Tuning a nanobody against a Bacillales group-specific protein

The target is a group-specific protein from Bacillales, possibly a single domain of it: MKNNIALQLPVYTNTHDAFPIPIGDKYDYWLPLAEGFLSKANAIEVHCWNEEKEISEELVTLHKEAFQVEKEENLTIFKGSKTTAITEYLLNDFASENGRFKWFTVNFLMDEETLFHSGHWATELFMPNLSDEEIEFIKSVIPEGTNLHIY

The starting nanobody, numbered sequentially along its chain: QVQLQESGGGLVQAGGSLRLSCAASGNIFSSNIMGWYRQAPGKEREFVASIYREGITNYADSVKGRFTISRDNAKNTVYLQMNSLKPEDTAVYYCAVGPYLGPGSLEFVLYWGQGTQVTVSS

Predicted complex (target, then binder):
């Protein structure tokens, strides 16, 4: 039986940018989902657009020793082991002052295998190899109108 | 349901070039990532390249510098420009869509194309 979830939150964008914002302007699903999967992980990967300088500089400034930093043409990629400090940061400090989610991509890994993928500033999520209990949990925390594919 | 239709495969001499295309129809559930995998006879299917809707690319080490992935979001079409082709590039090339495409990610692919044969002769 296949046990993966790919999901897409109901979102809107403002007229002049393509930043997807969850309907209701809230990320209430983030903490319960992220906490659940991060507890199983030993490594973390965060991707930030280079144009979002405040966000990438925050990761460098606050967590410099925790991450290997890979700069690409349009993205900066932060890879590192899970620590208590990074865990608290990702679970509690995910929104910037304007209320938008901070990170373009967040991956939680166990031994280089993806356990949890958040893309497009937490509006497109992927969780592989789930038990039935985990699938029911995910369904209980995601907002109404979420496009959900179990496969 | 999403259908992926590849084109552009064929026979080419070593050192030559081919351009593969893959058009997606239907409601792409994971609109974020499109990509290509390949499978040579007797080998496991392997990741080749992927591209996010925003244009971010990822490549297998064996093709970096020789292959270029691109996409046309208005047409939901992904392209693979393959230059400096080698006999070891001979394979069936599969278009793929999923929430996560990369090395070791076969089981996470949501939709596969039917494949197009690329044959590179010496």
């Amino acid at each position: 039986m296949k046990n993966n979830i790919a999901l897409q939150l109901p979102v809107y964008t403002n007229t002049h940018d393509a930043f997807p914002i969850p309907i209701g302007d809230k990320y209430d699903y983030w903490l319960p989902l992220a906490e659940g999967f991060l507890s199983k992980a030993n490594a973390i990967e965060v991707h930030c657009w280079n144009e979002e300088k405040e966000i990438s500089e925050e990761l460098v400034t606050l967590h410099k020793e925790a991450f290997q930093v890979e700069k690409e043409e349009n993205l900066t990629i932060f890879k590192g082991s899970k620590t208590t400090a990074i865990t608290e940061y990702l679970l509690n400090d995910f929104a910037s002052e304007n209320g938008r989610f901070k990170w373009f991509t967040v991956n939680f890994l166990m031994d280089e295998e993806t356990l949890f993928h958040s893309g497009h500033w937490a509006t497109e999520l992927f969780m592989p190899n789930l038990s039935d209990e985990e699938i029911e949990f995910i369904k209980s925390v995601i907002p109404e109108g979420t496009n959900l594919h179990i496969y | 349901q999403v259908q992926l239709q590849e084109s552009g495969g064929g026979l080419v001499q070593a050192g030559g070039s081919l351009r593969l295309s893959c058009a997606a129809s239907g409601n792409i559930f994971s609109s974020n990532i499109m990509g290509w995998y390949r499978q040579a006879p007797g080998k496991e299917r392997e990741f080749v390249a992927s591209i996010y809707r925003e244009g971010i690319t990822n490549y297998a080490d064996s093709v970096k510098g020789r292959f270029t992935i691109s996409r046309d979001n208005a047409k939901n079409t992904v392209y693979l420009q393959m230059n400096s082709l080698k006999p070891e590039d001979t394979a069936v090339y599969y278009c793929a869509v999923g929430p996560y495409l990369g090395p070791g990610s076969l089981e996470f692919v949501l939709y596969w194309g039917q494949g197009t044969q690329v044959t590179v002769s010496s």

Every structure and binding outcome here is a computed prediction, not a measurement.

What happens when the nanobody's Glu54 goes to Phe in CDR2 and its Phe108 to Lys in CDR3? Result: the variant is expected to be a weaker binder, so the start remains the incumbent, the best design so far. Neither docks convincingly, leaving no contacts to explain the drop.

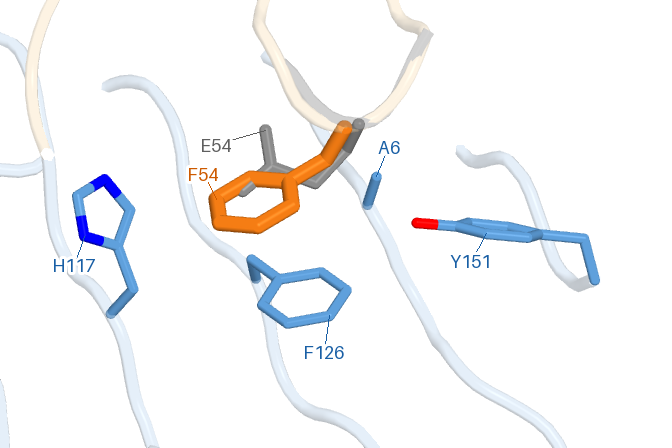
Glu54 to Phe near target Ala6, His117, Phe126 and Tyr151, with the old binder laid onto the new pose, the old side chain gray, the new one orange and target residues blue. Throughout, dashed lines are the polar contacts of just the one model drawn; the description keeps to bonds found in a majority of the models.

What does Tyr100 to Ile do in CDR3? Result: computed binding goes up sharply, making this the incumbent. Where there was no reliable pose, Ile100 now rests against Thr114, His117 and Phe126 on the target's strands. A compact, branched hydrophobic side chain probably fits this surface better than a long ring with a hydroxyl.

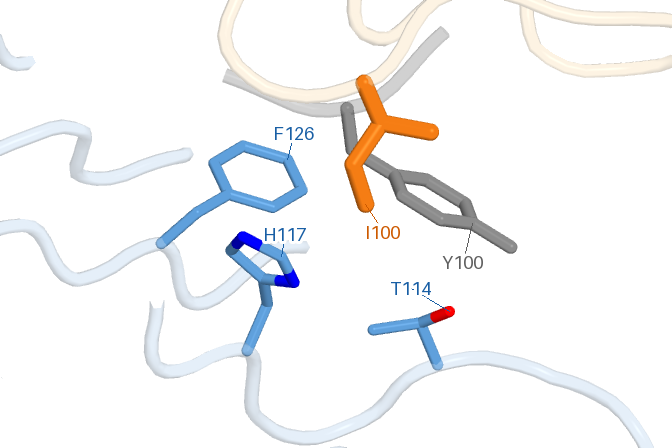
Tyr100 to Ile, with target Thr114, His117 and Phe126.

How does Phe29 to Pro fare in CDR1? Result: computed binding goes down. The phenyl ring lies across target Ala6, Gln8, Asn147 and His149, while proline reaches only Gln8. It seems too small to cover the patch.

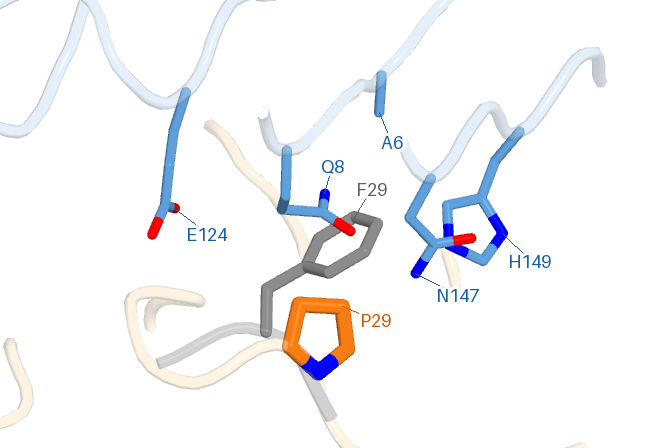
Phe29 to Pro, with target Ala6, Gln8, Asn147 and His149.

What about Val109 to Lys in CDR3? Result: a much weaker binder is expected. Valine only grazes target Tyr151, yet with lysine the complex has no dependable pose. So light a contact does not explain the loss, though valine may help shape the loop.

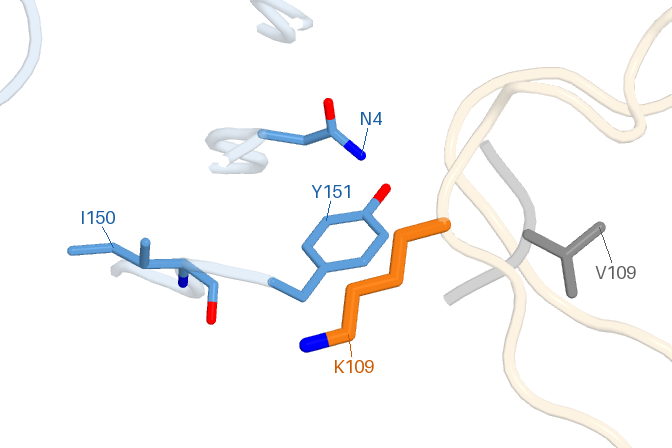
Val109 to Lys, laid onto the earlier pose near target Asn4, Ile150 and Tyr151.

What comes of Phe29 to Gly? Result: computed binding falls steeply. The ring's packing against target Ala6, Gln8, Asn147 and His149 gives way to uncertain docking. Glycine offers no side chain to bury and may also loosen CDR1.

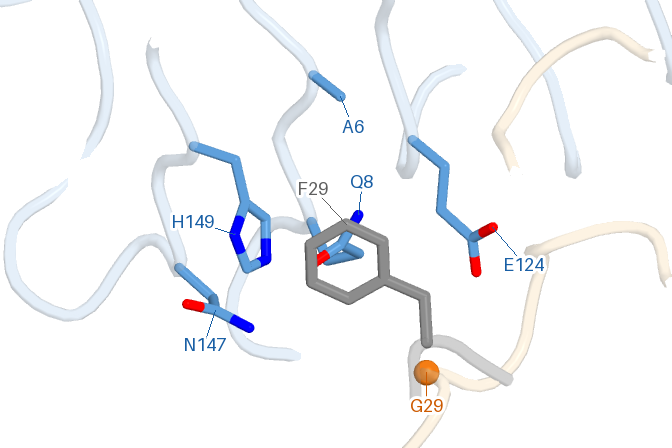
Phe29 to Gly, with target Ala6, Gln8, Asn147 and His149.

How does Leu110 to Ile compare in CDR3? Result: computed binding is about the same, and the incumbent stays. Both isomers sit against target His149 and Tyr151, which appear to accept either shape. In CDR1, Phe29 loses touch with target His149, Ser31 leaves target His120, and Ser30 drops its hydrogen bond to target Glu124.

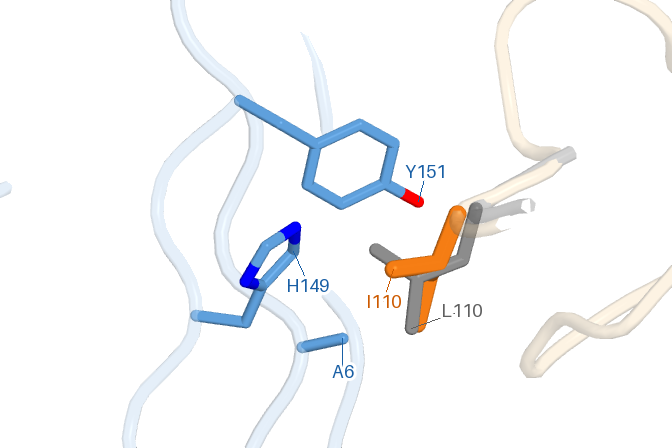
Leu110 to Ile, with target His149 and Tyr151.

What does Asn32 to Lys bring to CDR1? Result: predicted binding holds roughly level, and the change is not kept. Asparagine merely brushes target Glu124, whereas lysine packs against it and forms a salt bridge. However, Ser30 loses its hydrogen bond to that glutamate, and Phe29 comes off target Ala6 and Gln8. The gain and losses plausibly cancel.

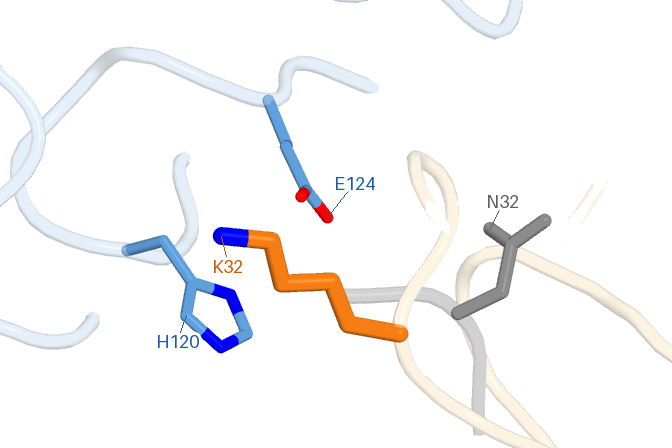
Asn32 to Lys, with target His120 and Glu124.

And Leu110 to Trp? Result: this is expected to be a far weaker binder. Leucine's contact with target His149 and Tyr151 is replaced by an unresolved pose. Since isoleucine is tolerated, the indole ring is probably too bulky.

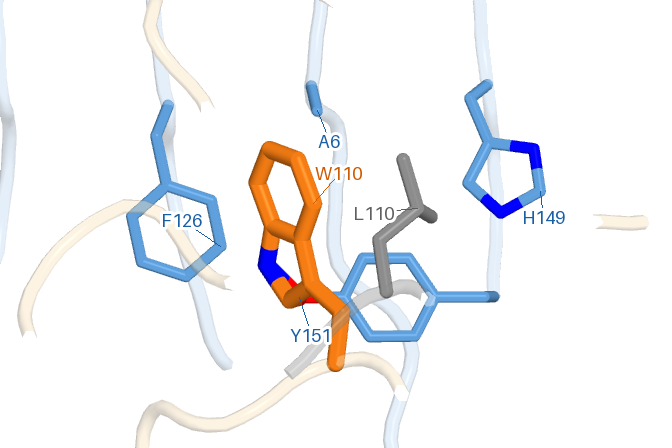
Leu110 to Trp, with target Ala6, Phe126, His149 and Tyr151.

What if Asn32 to Lys is paired with Tyr52 to Phe in CDR2? Result: computed binding drops heavily. The original residues only skim target Glu124 and Phe104, respectively, yet the variant has no trustworthy pose. Lys32 alone is neutral, which points to the lost tyrosine hydroxyl or to the combination.

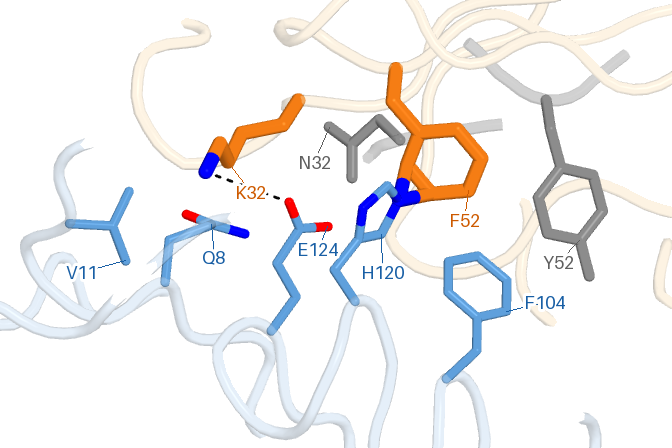
Asn32 to Lys and Tyr52 to Phe, with target Phe104, His120 and Glu124.

How do Phe29 to Pro and, in CDR3, Phe108 to Leu work together? Result: a much weaker binder is predicted. In the incumbent, Phe108 lies against target Phe126 and Pro128, with a backbone hydrogen bond to target Tyr151. Replacing both rings leaves the docking uncertain. Pro29 already costs something alone, so leucine's share is unclear.

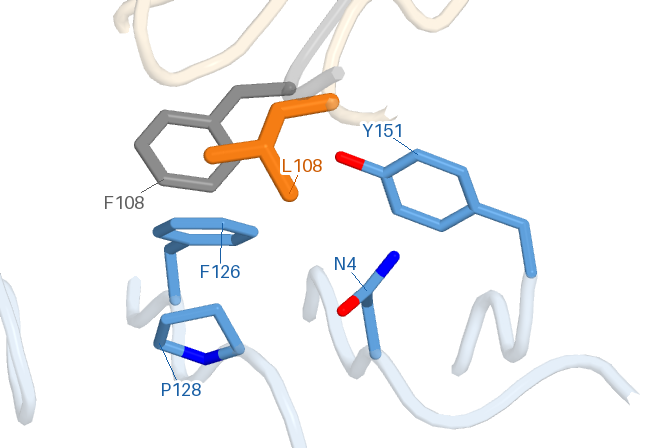
Phe108 to Leu, with target Asn4, Phe126, Pro128 and Tyr151.

What follows from Tyr52 to Phe with Pro99 to Leu in CDR3? Result: computed binding goes down a long way. Phe52 settles against target Phe104, and position 99 trades target Phe126 for Ala6 and Glu124. Meanwhile, Ser30 and Ser31 lose hydrogen bonds to target Glu124. New packing may not repay those polar losses, but this step cannot separate the changes.

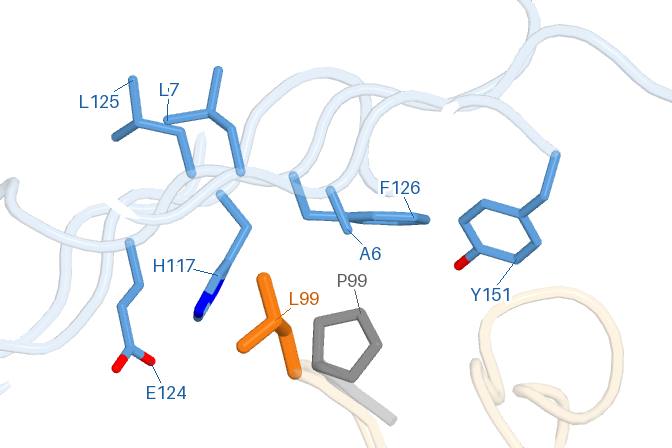
Pro99 to Leu, with target Ala6, Glu124 and Phe126.

What does Tyr52 to Arg do? Result: the variant is expected to be a much stronger binder and becomes the incumbent, keeping Ile100. Tyrosine hardly meets target Phe104, while arginine hydrogen-bonds to target His47, probably helped by its long reach and polar tip.

Other contacts rearrange too. Glu54 gives up a hydrogen bond to target His120 and packs against target Leu75. Ser30 loses its bond to target Glu124 and replaces Ser31 against His120, while Phe29 gains contact with Glu124.

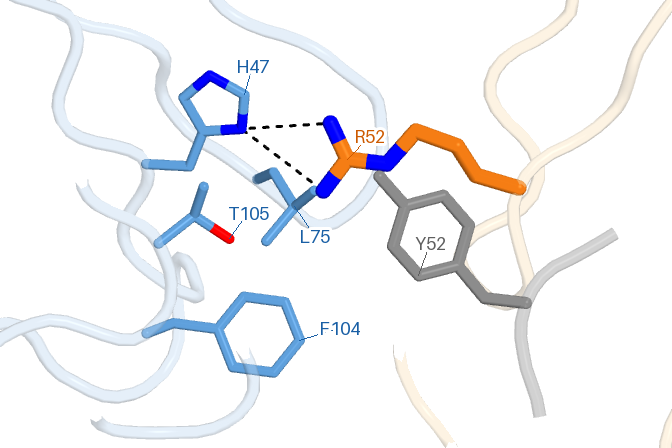
Tyr52 to Arg, with target His47, Leu75 and Phe104.

How does Phe108 to His turn out? Result: computed binding goes down. Histidine keeps the packing with target Phe126 and Pro128 and the backbone bond to target Tyr151, but misses target Asn4, which phenylalanine now reaches. In CDR2, Ile56 also leaves target Glu72. A smaller, more polar ring seems less suited to this largely hydrophobic spot.

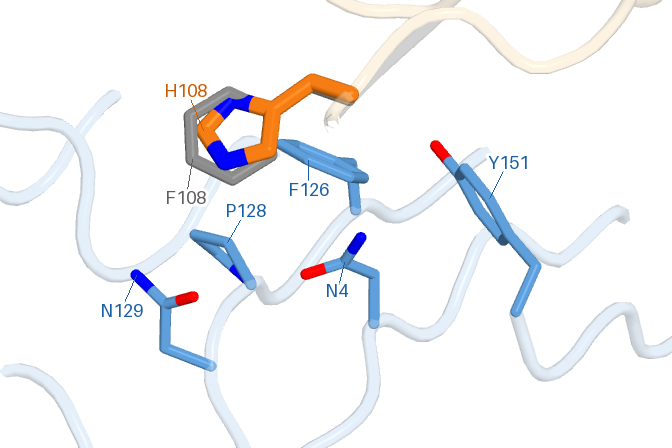
Phe108 to His, with target Asn4, Phe126, Pro128 and Tyr151.

What does Phe29 to Pro do with Arg52 in place? Result: it is expected to be a far weaker binder. Phe29 now spans target Ala6, Leu7, Gln8, Glu124 and His149, and proline leaves no credible pose. The improved CDR2 apparently cannot compensate for the missing ring.

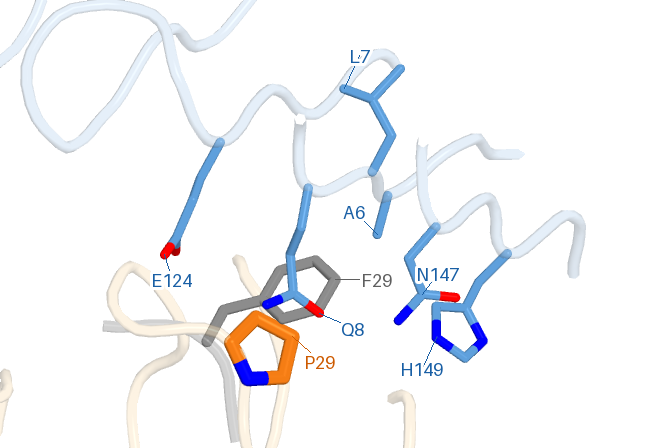
Phe29 to Pro, with target Ala6, Leu7, Gln8, Glu124 and His149.

What about Asn32 to Phe with Gly104 to Arg in CDR3? Result: computed binding goes up, and both changes join the incumbent. Neither old residue holds a lasting contact in the preceding design. Now Phe32 packs against target Ala6, Arg104 forms a salt bridge with target Glu113, and Phe29 regains target Asn147. Added burial and charge pairing could each help, but neither change is tested alone.

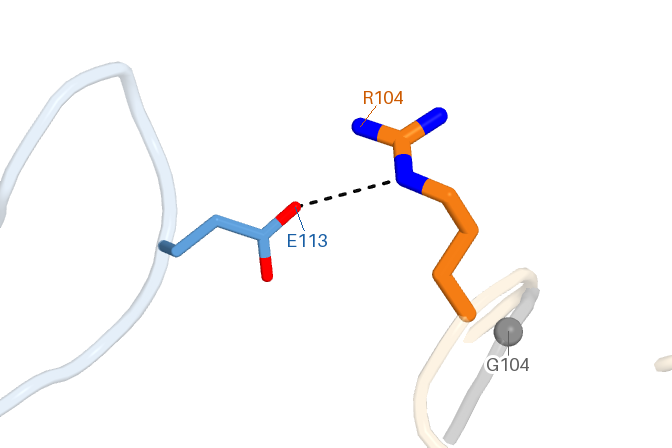
Gly104 to Arg, with target Glu113.

How does Glu107 to Phe fare in CDR3? Result: predicted binding falls sharply. Glu107 makes a backbone hydrogen bond to target Asn4, and the variant cannot be placed reliably. Phenylalanine has the same backbone atoms, so that contact alone does not explain the loss.

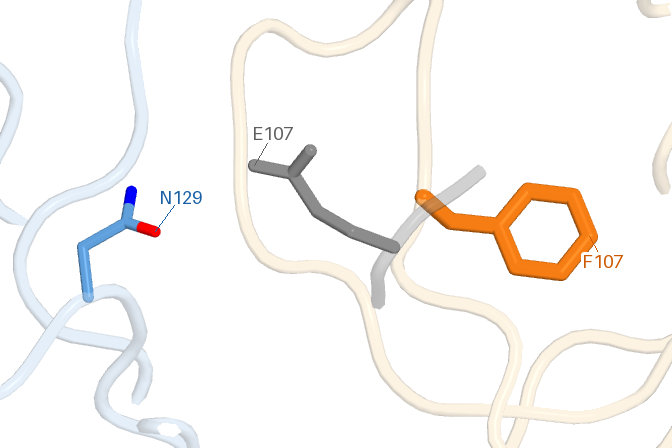
Glu107 to Phe, laid onto the earlier pose near target Asn129.

What comes of Pro99 to Asn? Result: a much weaker binder is expected. Proline rests on target Phe126, while asparagine yields no settled pose. The leucine variant also fared badly, albeit with a second change, so proline's rigidity may matter alongside its nonpolar surface.

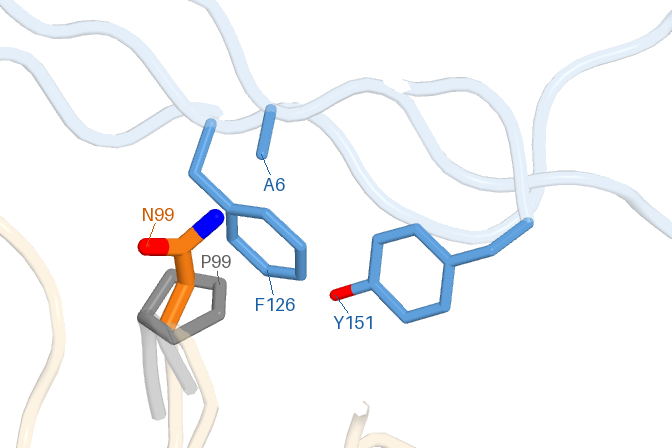
Pro99 to Asn, with target Ala6, Phe126 and Tyr151.

What does Phe29 to Tyr do? Result: computed binding is essentially unchanged, and the incumbent stays. Tyrosine preserves the ring's packing and adds hydrogen bonds to target Asn147 and to the target backbone at Gln8 and Asn147. Arg104, however, loses its salt bridge with target Glu113. That loss, or the cost of stripping water from the hydroxyl, may offset the new bonds.

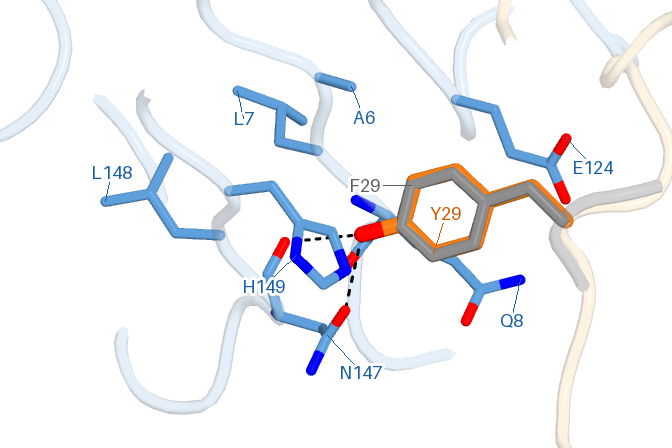
Phe29 to Tyr, with target Ala6, Leu7, Gln8 and Asn147.

The best design carries Asn32 to Phe, Tyr52 to Arg, Tyr100 to Ile and Gly104 to Arg. It has a confidently modelled interface and is expected to be a much stronger binder than the start.

Its sequence: QVQLQESGGGLVQAGGSLRLSCAASGNIFSSFIMGWYRQAPGKEREFVASIRREGITNYADSVKGRFTISRDNAKNTVYLQMNSLKPEDTAVYYCAVGPILGPRSLEFVLYWGQGTQVTVSS

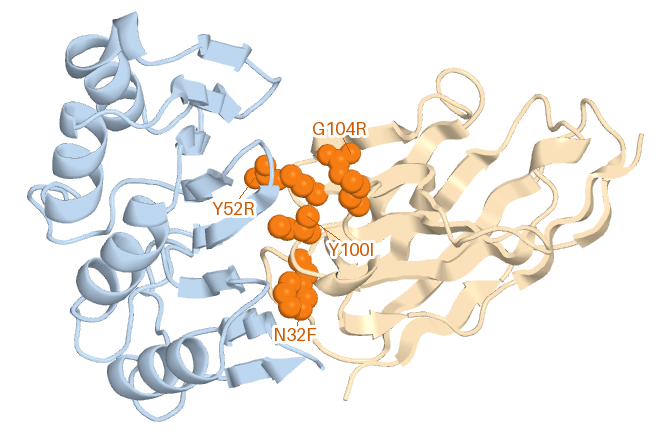
The final complex, with the target pale blue, the binder pale orange and side chains that differ from the start as orange spheres.

For this target, the predictions favor a binder that covers its strands with well-sized hydrophobic side chains. Binder position 29 wants Phe or Tyr over the target patch around Ala6, Gln8 and His149. Ile100, Pro99 and Phe108 gather around target Phe126, and Leu or Ile at 110 suits target His149 and Tyr151.

Among polar contacts, the predictions favor Arg52 reaching target His47, and the final model has Ser30 and Ser31 hydrogen-bonded to target Glu124. Arg104 by target Glu113 and Phe32 on target Ala6 are supported only as a pair.

They argue against Pro or Gly at binder position 29, Asn at 99, Phe at 107, His at 108, Lys at 109 and Trp at 110, and against both combinations containing Phe52. An extra salt bridge or hydrogen bond may bring no predicted gain when existing contacts are lost along the way.